# An antibody Fv against the loops of a C2 domain

The surface we are looking at is almost all loops. It belongs to a C2 domain-containing protein from a monocot (Liliopsida), and it offers a leucine, a tryptophan and a phenylalanine amid charged and polar side chains.

Here is the target: MNLAERAAPGQMVGLLKVRVLRGVNLAVRDLWSSDPYVILKMGKQKLKTRVIKCNTNPVWNEELTLYVEDPALPVRLEVYDKDTFSLDDRMGNAEFDIHPFVEAVKMNLEGLPNGTIIRKVVPCRRNCLAEESHVNWSDGEVVQDLVLRLRNVECGEVELQLHWISIPGSGGL

And here is our starting Fv: VH: QITLKESGPTLVKPTQTLTLTCTFSGFSMSNAEIMVSWIRQPPGKALEWLALINYADDKRNNPSLKSRLTVTKDTSKNQVVLTMTNMDPVDTATYYCARGLDGYGFDYWGQGTLVTVSS VL: DIQMTQSPSSLSTSVGDRVTITCRASQGIKKKLAWYQQKPGKAPKLLIYEASSLQSGVASRFSGSGSGTDFTFTISSLQPEDVATYFCQQSYRRPGTFGQGTKLEIK

Computed backbone of the complex, before any changes:
């Protein structure tokens, strides 16, 4: 019987490059301006941006690269205020689903005009999107822009951009 | 040497708009740790924080006065400007500008300017 | 707004005495508290930041302690030049509120 043998799924699907672009109107509680930084978490991975001093609209433009083993896992985002004299304060948190992005990458599209919208992800009660997010074809690759509304805080948004890096010979991505 | 000096009118009438200028030297607002703040003190009363501004144009206003206050800066002139609308006799106070460092308090103050609000 | 309550409101004591002034916050402010000295007709002068850190150029007879809601300012040995009003200020939350002050005089 030779019909039913199937390859086991790969352990690693690829690399997710998250460009942490900026924060917008981050919450300030104390008298002084905040010193914000972002932590990204996925599974056991934890990555963080640099600290931007005294800025509630910080521009990080910083790339953080995550190993993706299970694209069903959400990426969690936390914003902290670096404190010189005490423990860092929380400035809100969010999460996002990468499944729509990874599915668009799996389509292995070619020859599309720049700006072609492959998929739209709309804000809803179950996600942190502040506005509709598009998965686009841009300059030969799949790109997704995200604006996340922070939870557990009175205001603030974080803007991200997703890119994909294929790993040769692992999982077909 | 770090200095700050407040300038503007010393007498305004009720309902008028007050504009005060803080001119400073010995430091630059391009330094990310520095903020310039306005603080007032009515005669014989406690100090009241009004507003601050930093290098990135992050602005903070006292919530109780938020709609009346505007703070701006001109980094090339080493100036910070406070505008306060609809002045009332209860706003009679000495107005200070002060330099602050994030987490370190207000380490340098101007001499202050008394503003009297009266008919 | 976080209220800052100072006590006593005034104090008269002798040169060389130990002076203690307290400041209570209406809610926890960690160590985000500063102490200022103000002499008549003058701007405030920063003495202590972060509850206990002495500002550069300030005499070592001045000290502060506390965390949370209860804070203490001390002059270990009162000098004639210390006649002033003393204020605390919290910077934990906007608006950074000041205490009502403690007027210190010499007998």
């Amino acid at each position: 019987m030779n019909l039913a043998e199937r390859a086991a799924p790969g352990q690693m699907v690829g690399l997710l490059k998250v460009r942490v672009l900026r924060g917008v109107n981050l919450a300030v509680r104390d008298l002084w301006s905040s010193d914000p930084y972002v932590i990204l978490k996925m599974g056991k991975q934890k990555l963080k941006t640099r600290v931007i001093k005294c800025n509630t609209n910080p521009v990080w433009n910083e790339e953080l690269t995550l190993y993706v083993e299970d694209p069903a896992l959400p990426v969690r985002l936390e914003v902290y205020d670096k404190d010189t004299f005490s423990l860092d304060d929380r400035m809100g948190n969010a999460e996002f689903d990468i499944h729509p992005f990874v599915e668009a990458v799996k389509m292995n599209l070619e020859g599309l005009p720049n700006g072609t919208i492959i998929r739209k992800v709309v804000p809803c009660r179950r996600n942190c999107l502040a506005e509709e997010s598009h998965v686009n074809w841009s300059d030969g690759e799949v790109v997704q822009d995200l604006v996340l509304r922070l939870r557990n805080v009175e205001c603030g948004e974080v803007e991200l951009q997703l890119h994909w890096i294929s790993i040769p010979g692992s999982g077909g991505l | 040497q770090i200095t700050l000096k407040e300038s503007g009118p010393t007498l305004v009438k009720p309902t008028q708009t007050l504009t005060l200028t803080c001119t400073f030297s010995g430091f630059s607002m391009s330094n990310a740790e520095i903020m310039v703040s306005w603080i007032r003190q009515p005669p014989g009363k406690a100090l009241e924080w009004l507003a601050l501004i930093n290098y990135a144009d992050d602005k903070r206003n006292n919530p109780s006065l938020k709609s009346r206050l505007t703070v701006t800066k001109d980094t090339s002139k080493n100036q910070v400007v406070l505008t306060m609308t609809n002045m009332d006799p209860v706003d009679t106070a000495t107005y200070y500008c002060a330099r602050g460092l994030d987490g370190y308090g207000f380490d340098y103050w101007g001499q202050g300017t008394l503003v009297t609000v009266s008919s | 707004d976080i209220q800052m309550t100072q006590s006593p409101s005034s104090l008269s004591t002798s040169v060389g005495d130990r002076v203690t002034i307290t400041c209570r916050a209406s809610q926890g402010i960690k160590k985000k508290l500063a102490w200022y000295q103000q002499k008549p007709g003058k701007a405030p002068k920063l003495l202590i930041y972060e509850a206990s850190s002495l500002q550069s150029g300030v005499a070592s007879r001045f000290s502060g302690s506390g965390s949370g809601t209860d804070f203490t300012f001390t002059i270990s040995s009162l000098q004639p030049e210390d006649v002033a009003t003393y204020f605390c200020q919290q910077s934990y939350r906007r608006p950074g509120t000041f205490g009502q002050g403690t007027k210190l005089e010499i007998k």

Binder residues carry a VH or VL label, and numbering is sequential along each chain. Every structure and every change in binding is computed, not measured.

## 1. VH N31T, VL P95N

We begin with VH N31T and VL P95N, at two positions with no steady target contact. Predicted affinity increases over the starting design, so both are carried forward.

VH Thr31 stays clear of the target, and VL Asn95 only grazes target Leu31. Elsewhere, VH Arg60 gains a hydrogen bond to that leucine's backbone, while VL Arg94 loses one to target Arg29. The benefit may be indirect, through loops settling differently.

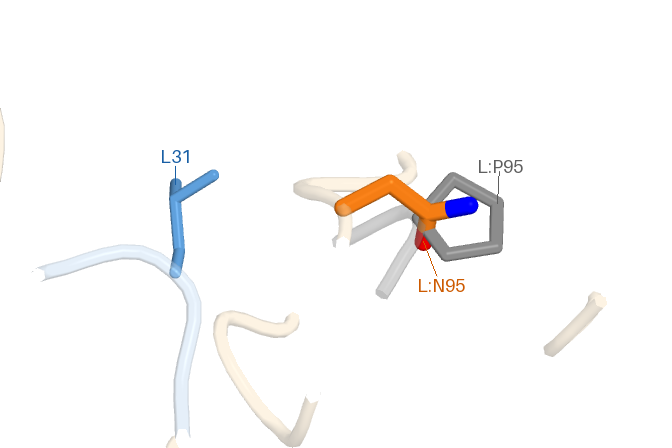
VL P95N beside target Leu31, with the old side chain gray, the new one orange and the target blue. The close-ups each come from a single predicted structure, whose polar contacts are dashed; a bond that most other predictions lack is treated as absent in the text.

## 2. VH L52Y, VL S91H

VH Leu52 rests against target Leu31. VL Ser91 touches target Leu31 and Trp32 and shares a backbone hydrogen bond with the leucine. Versus the best design so far, the variant with VH L52Y and VL S91H is probably a far weaker binder.

No reliable arrangement of the complex emerges. Two new rings may crowd the space around target Leu31.

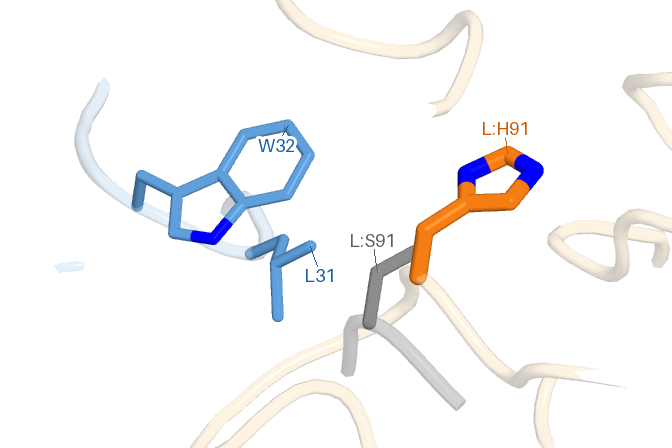
VL S91H with target Leu31 and Trp32.

## 3. VH N54T, VL S91N

Now the same serine changes alongside VH Asn54, which hydrogen-bonds to the backbone of target Cys54. Together, VH N54T and VL S91N greatly weaken predicted binding.

The Fv cannot be placed with confidence. Perhaps threonine falls short of that backbone, or asparagine is too large beside target Trp32.

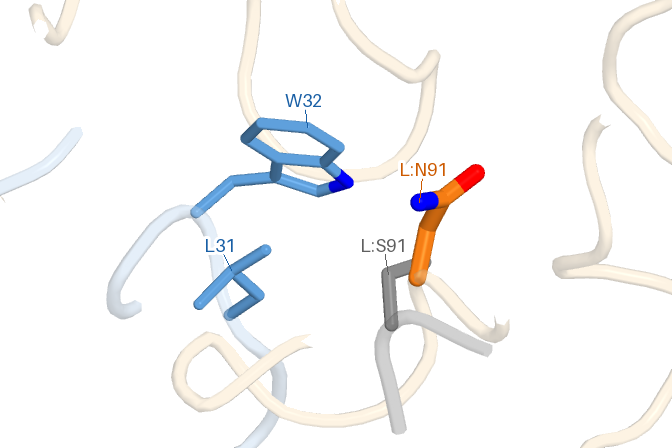
VL S91N laid onto the earlier design's pose, with target Leu31 and Trp32.

## 4. VH E33Q, VL K30N, K32Y, S91V

Besides VL Ser91, these mutations replace residues that form salt bridges: VH Glu33 with target Lys53, VL Lys30 with target Asp89, and VL Lys32 with target Asp30 and Asp83. The variant is predicted to bind much less strongly than the best design so far.

Its geometry is uncertain. Lost charge pairing is a plausible cause, though we cannot separate it from the serine mutation.

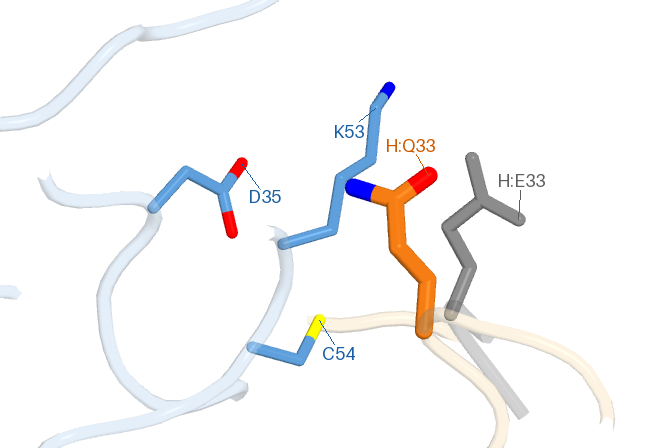
VH E33Q laid onto the earlier design's pose, with target Asp35, Lys53 and Cys54.

## 5. VH L101E, D102K, Y104R, VL R94V

In CDR-H3, VH Leu101 brushes target Trp32, and VH Tyr104 lies against target Phe85. VH Asp102 touches target Trp32 and Cys54, near the like charges of target Asp30 and Asp35. VL Arg94 skims target Leu31. Under these mutations, predicted binding is essentially unaffected, and none is kept.

VH Lys102 forms a salt bridge with target Asp35, and VL Val94 meets target Val28 and Asp30. But VH Arg104 leaves target Phe85, and VL Lys32 loses its bridge to target Asp30. Gains and losses may cancel.

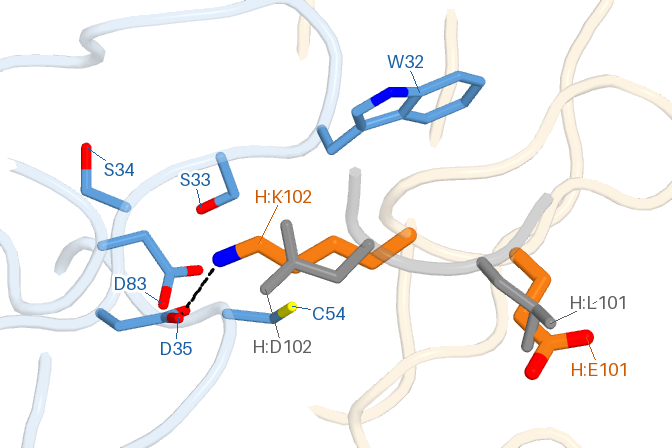
VH D102K and L101E with target Trp32, Asp35 and Cys54.

## 6. VH Y55R, G100N, VL K32T, S91K

VH Tyr55 hydrogen-bonds to the backbone of target Lys53 and touches target Cys54, while VH Gly100 just reaches target Trp32. They change along with the salt-bridging VL Lys32 and with VL Ser91. The complex is likely far looser than with the best design so far.

Without a dependable structure, we can only suspect crowding around target Trp32 and lost charge pairing.

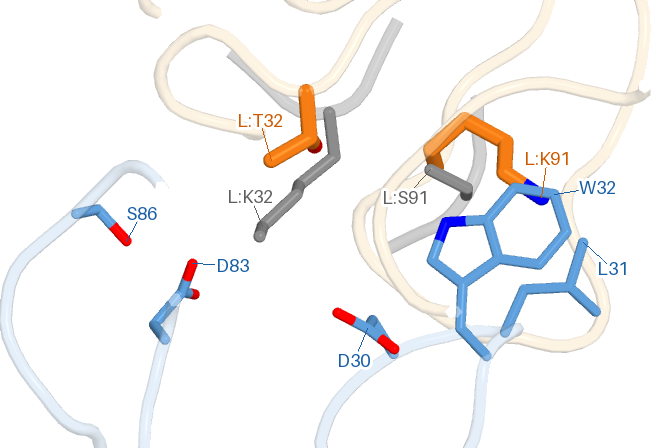
VL S91K and K32T laid onto the earlier design's pose, with target Asp30, Leu31, Trp32 and Asp83.

## 7. VH L52Q, G103W, VL K32N, S91R

VH Gly103 lightly touches target Trp32 and Phe85. The other three positions, as we have seen, contact target Leu31, Trp32 and nearby aspartates. Relative to the best design so far, computed affinity drops sharply.

No convincing complex is found. Tryptophan and arginine may not fit where glycine and serine sit. Every variant replacing VL Ser91 has fared badly, though always with other mutations present.

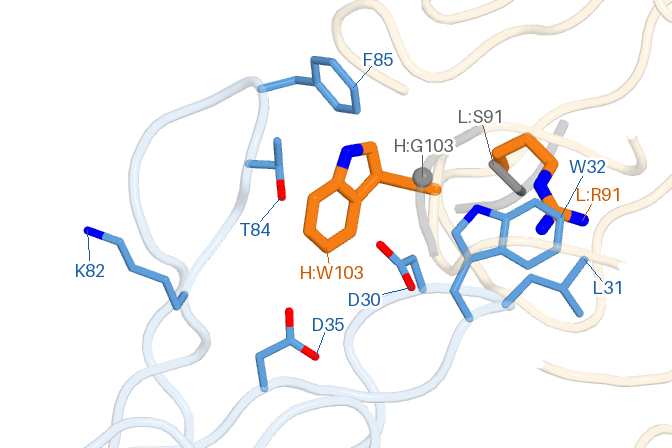
VH G103W and VL S91R laid onto the earlier design's pose, with target Leu31, Trp32 and Phe85.

## 8. VH L101K, D102Y

We return to two neighbors of target Trp32: VH Leu101, and VH Asp102 with its nearby like charges. Versus the best design so far, this variant is probably the weaker binder.

VH Lys101 still only grazes target Trp32, while VH Tyr102 contacts target Trp32, Asp35 and Cys54. VL Lys32 again loses its bridge to target Asp30. Unlike in variant 5, no new bridge compensates, which may explain the difference.

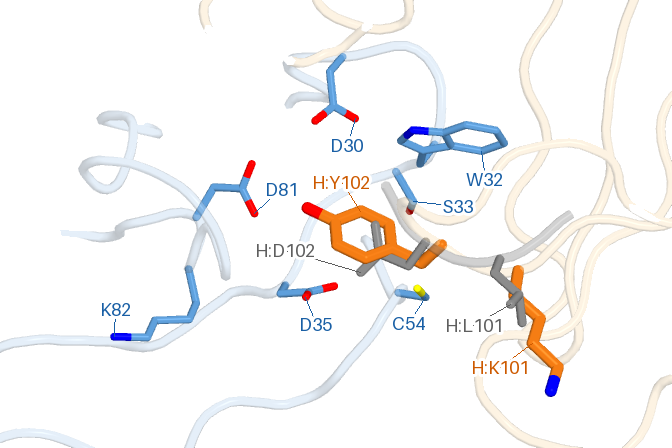
VH D102Y and L101K with target Asp30, Trp32, Asp35 and Cys54.

## 9. VH D58S, L101Y

VH Asp58 hydrogen-bonds to target Ser33 and to both side chain and backbone of target Thr56; VH Leu101 hardly touches the target. VH D58S with L101Y weakens modelled binding.

VH Ser58 scarcely reaches those partners, VH Tyr101 makes no lasting contact, and VH Asp102 comes away from target Trp32. Serine is probably too short to sustain the hydrogen bonds, although the tyrosine may contribute.

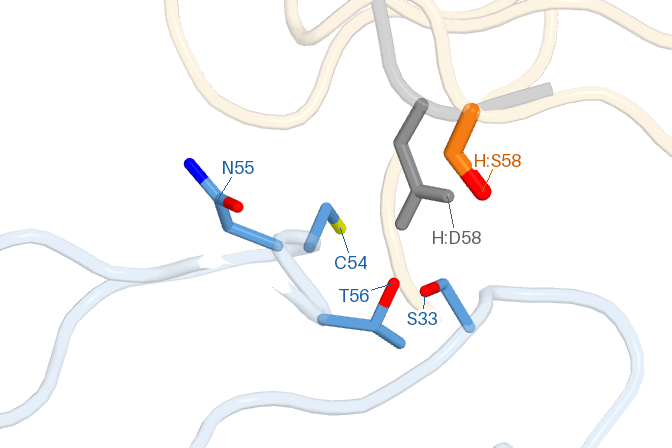
VH D58S with target Ser33, Cys54, Asn55 and Thr56.

## 10. VH A32V, Y104R

VH Ala32 has no steady partner, and VH Tyr104 leans on target Phe85. With VH A32V and Y104R, the variant is expected to bind more strongly than the best design so far, and both mutations stay.

VH Val32 just brushes target Lys53, and VH Arg104 gives up the phenylalanine contact. These contacts do not explain the gain.

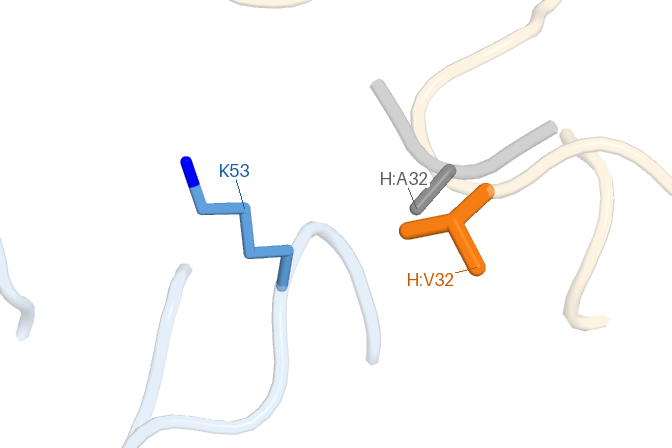
VH A32V with target Lys53.

## 11. VH R60Y, F106M

VH Arg60 lies against target Val28 and Leu31 and hydrogen-bonds to the backbone of target Asp30 and Leu31. VH Phe106 touches target Leu31 and Trp32. Under VH R60Y and F106M, predicted binding is much worse.

VH Tyr60 holds no steady contact, VH Met106 keeps only the tryptophan, and VL Arg93 loses a backbone bond to target Leu31. Losing so much grip around that leucine is the likely cost.

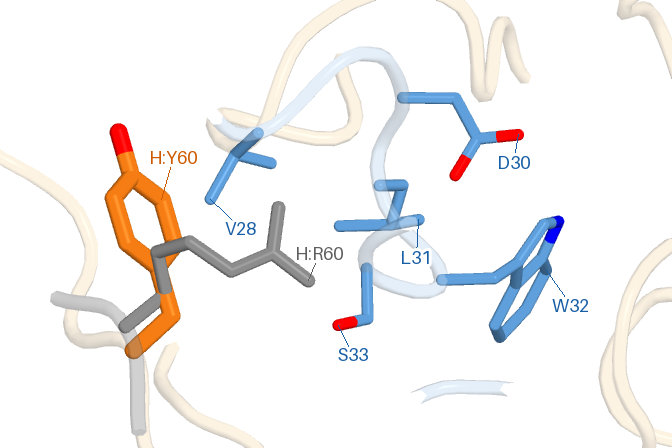
VH R60Y with target Val28, Asp30 and Leu31.

## 12. VH I34L, F106L, VL I29V, R94Y

Neither isoleucine steadily touches the target. VH Phe106 contacts target Leu31 and Trp32, and VL Arg94 grazes target Val28 and Leu31. The complex is likely tighter than with the best design so far, and all four mutations are carried forward.

VL Tyr94 rests on target Val28 and Glu154, hydrogen-bonding to the valine's backbone and to the glutamate. VH Leu106 retains target Trp32, which VH Leu52 now also touches. VL Lys30 gains bonds to target Asp83 and Ser86, while VH Leu34 and VL Val29 remain out of contact. The tyrosine is an attractive explanation, but it is not tested alone.

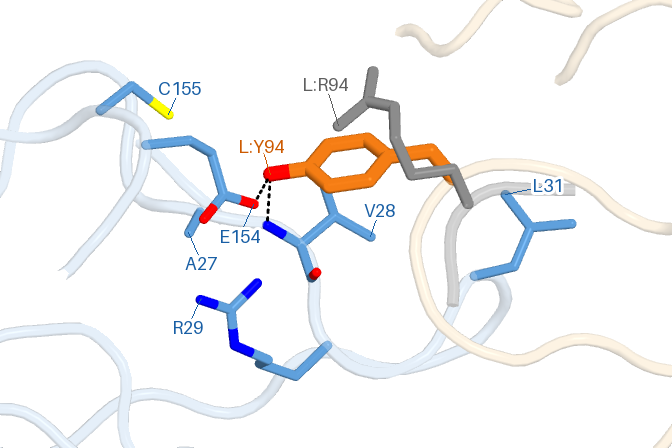
VL R94Y with target Val28, Arg29 and Glu154.

## 13. VH L52M, R60Y, R104H, VL R93L

VH Leu52 contacts target Leu31 and Trp32, and VH Arg104 now skims the tryptophan. VH Arg60 and VL Arg93 together bind the target backbone from Arg29 to Leu31. Predicted affinity falls steeply from the best design so far.

No trustworthy pose remains. Both variants containing VH R60Y do very poorly, suggesting that the arginine's hydrogen bonds matter.

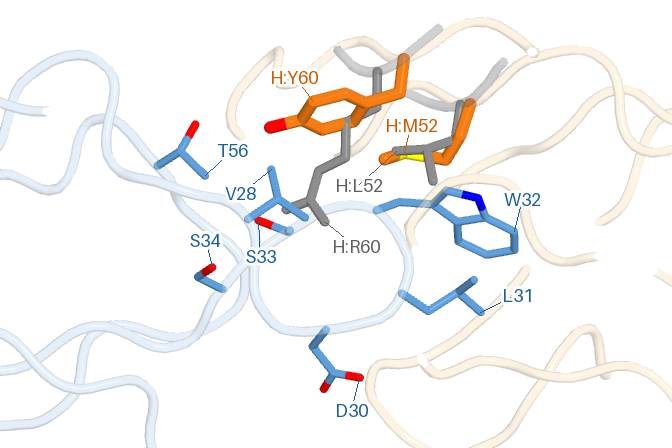
VH R60Y and L52M with target Val28, Asp30, Leu31 and Trp32.

## 14. VH E33D, VL Y94L

VH Glu33 pairs with target Lys53, and VL Tyr94 bonds to target Val28 and Glu154. Versus the best design so far, this variant is probably a much weaker binder.

VH Asp33 keeps the salt bridge but sits near the like charge of target Asp35. VL Leu94 touches target Val28 without either hydrogen bond, and VL Arg93 loses its backbone bond to target Leu31. Repulsion and lost bonds may both count.

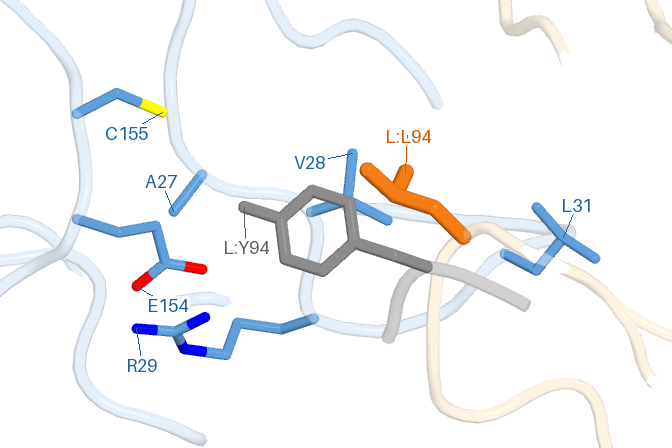
VL Y94L with target Val28, Arg29 and Glu154.

## What this target wants

The best design overall is variant 12, predicted to bind far better than the start. It carries VH N31T, A32V, I34L, Y104R and F106L, with VL I29V, R94Y and P95N.

Here is its sequence: VH: QITLKESGPTLVKPTQTLTLTCTFSGFSMSTVELMVSWIRQPPGKALEWLALINYADDKRNNPSLKSRLTVTKDTSKNQVVLTMTNMDPVDTATYYCARGLDGRGLDYWGQGTLVTVSS VL: DIQMTQSPSSLSTSVGDRVTITCRASQGVKKKLAWYQQKPGKAPKLLIYEASSLQSGVASRFSGSGSGTDFTFTISSLQPEDVATYFCQQSYRYNGTFGQGTKLEIK

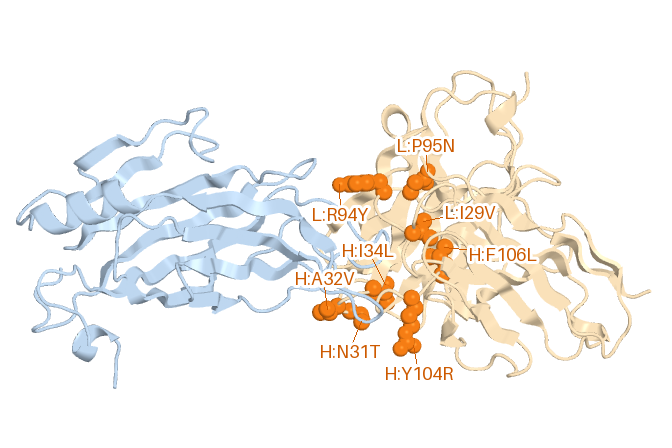
The final complex, with the target pale blue, the binder pale orange and side chains that differ from the start as orange spheres.

Since mutations always come in groups, lessons about single positions are inferences. The predictions favor a hydrophobic cradle for target Leu31 and Trp32, built from VH Met35, Trp49, Leu52 and Leu106, with a small serine at VL 91.

Around it, they favor side chains that reach the target's backbone: VH Asn54, Tyr55, Asp58 and Arg60, and VL Tyr94, which also bonds to target Glu154. They favor matched charges too, with VH Glu33 facing target Lys53, and VL Lys30 and Lys32 facing the target's aspartates.

What they discourage is added bulk at VL 91, neutralizing those charges, or trading away the side chains whose length and polar tips hold the loops.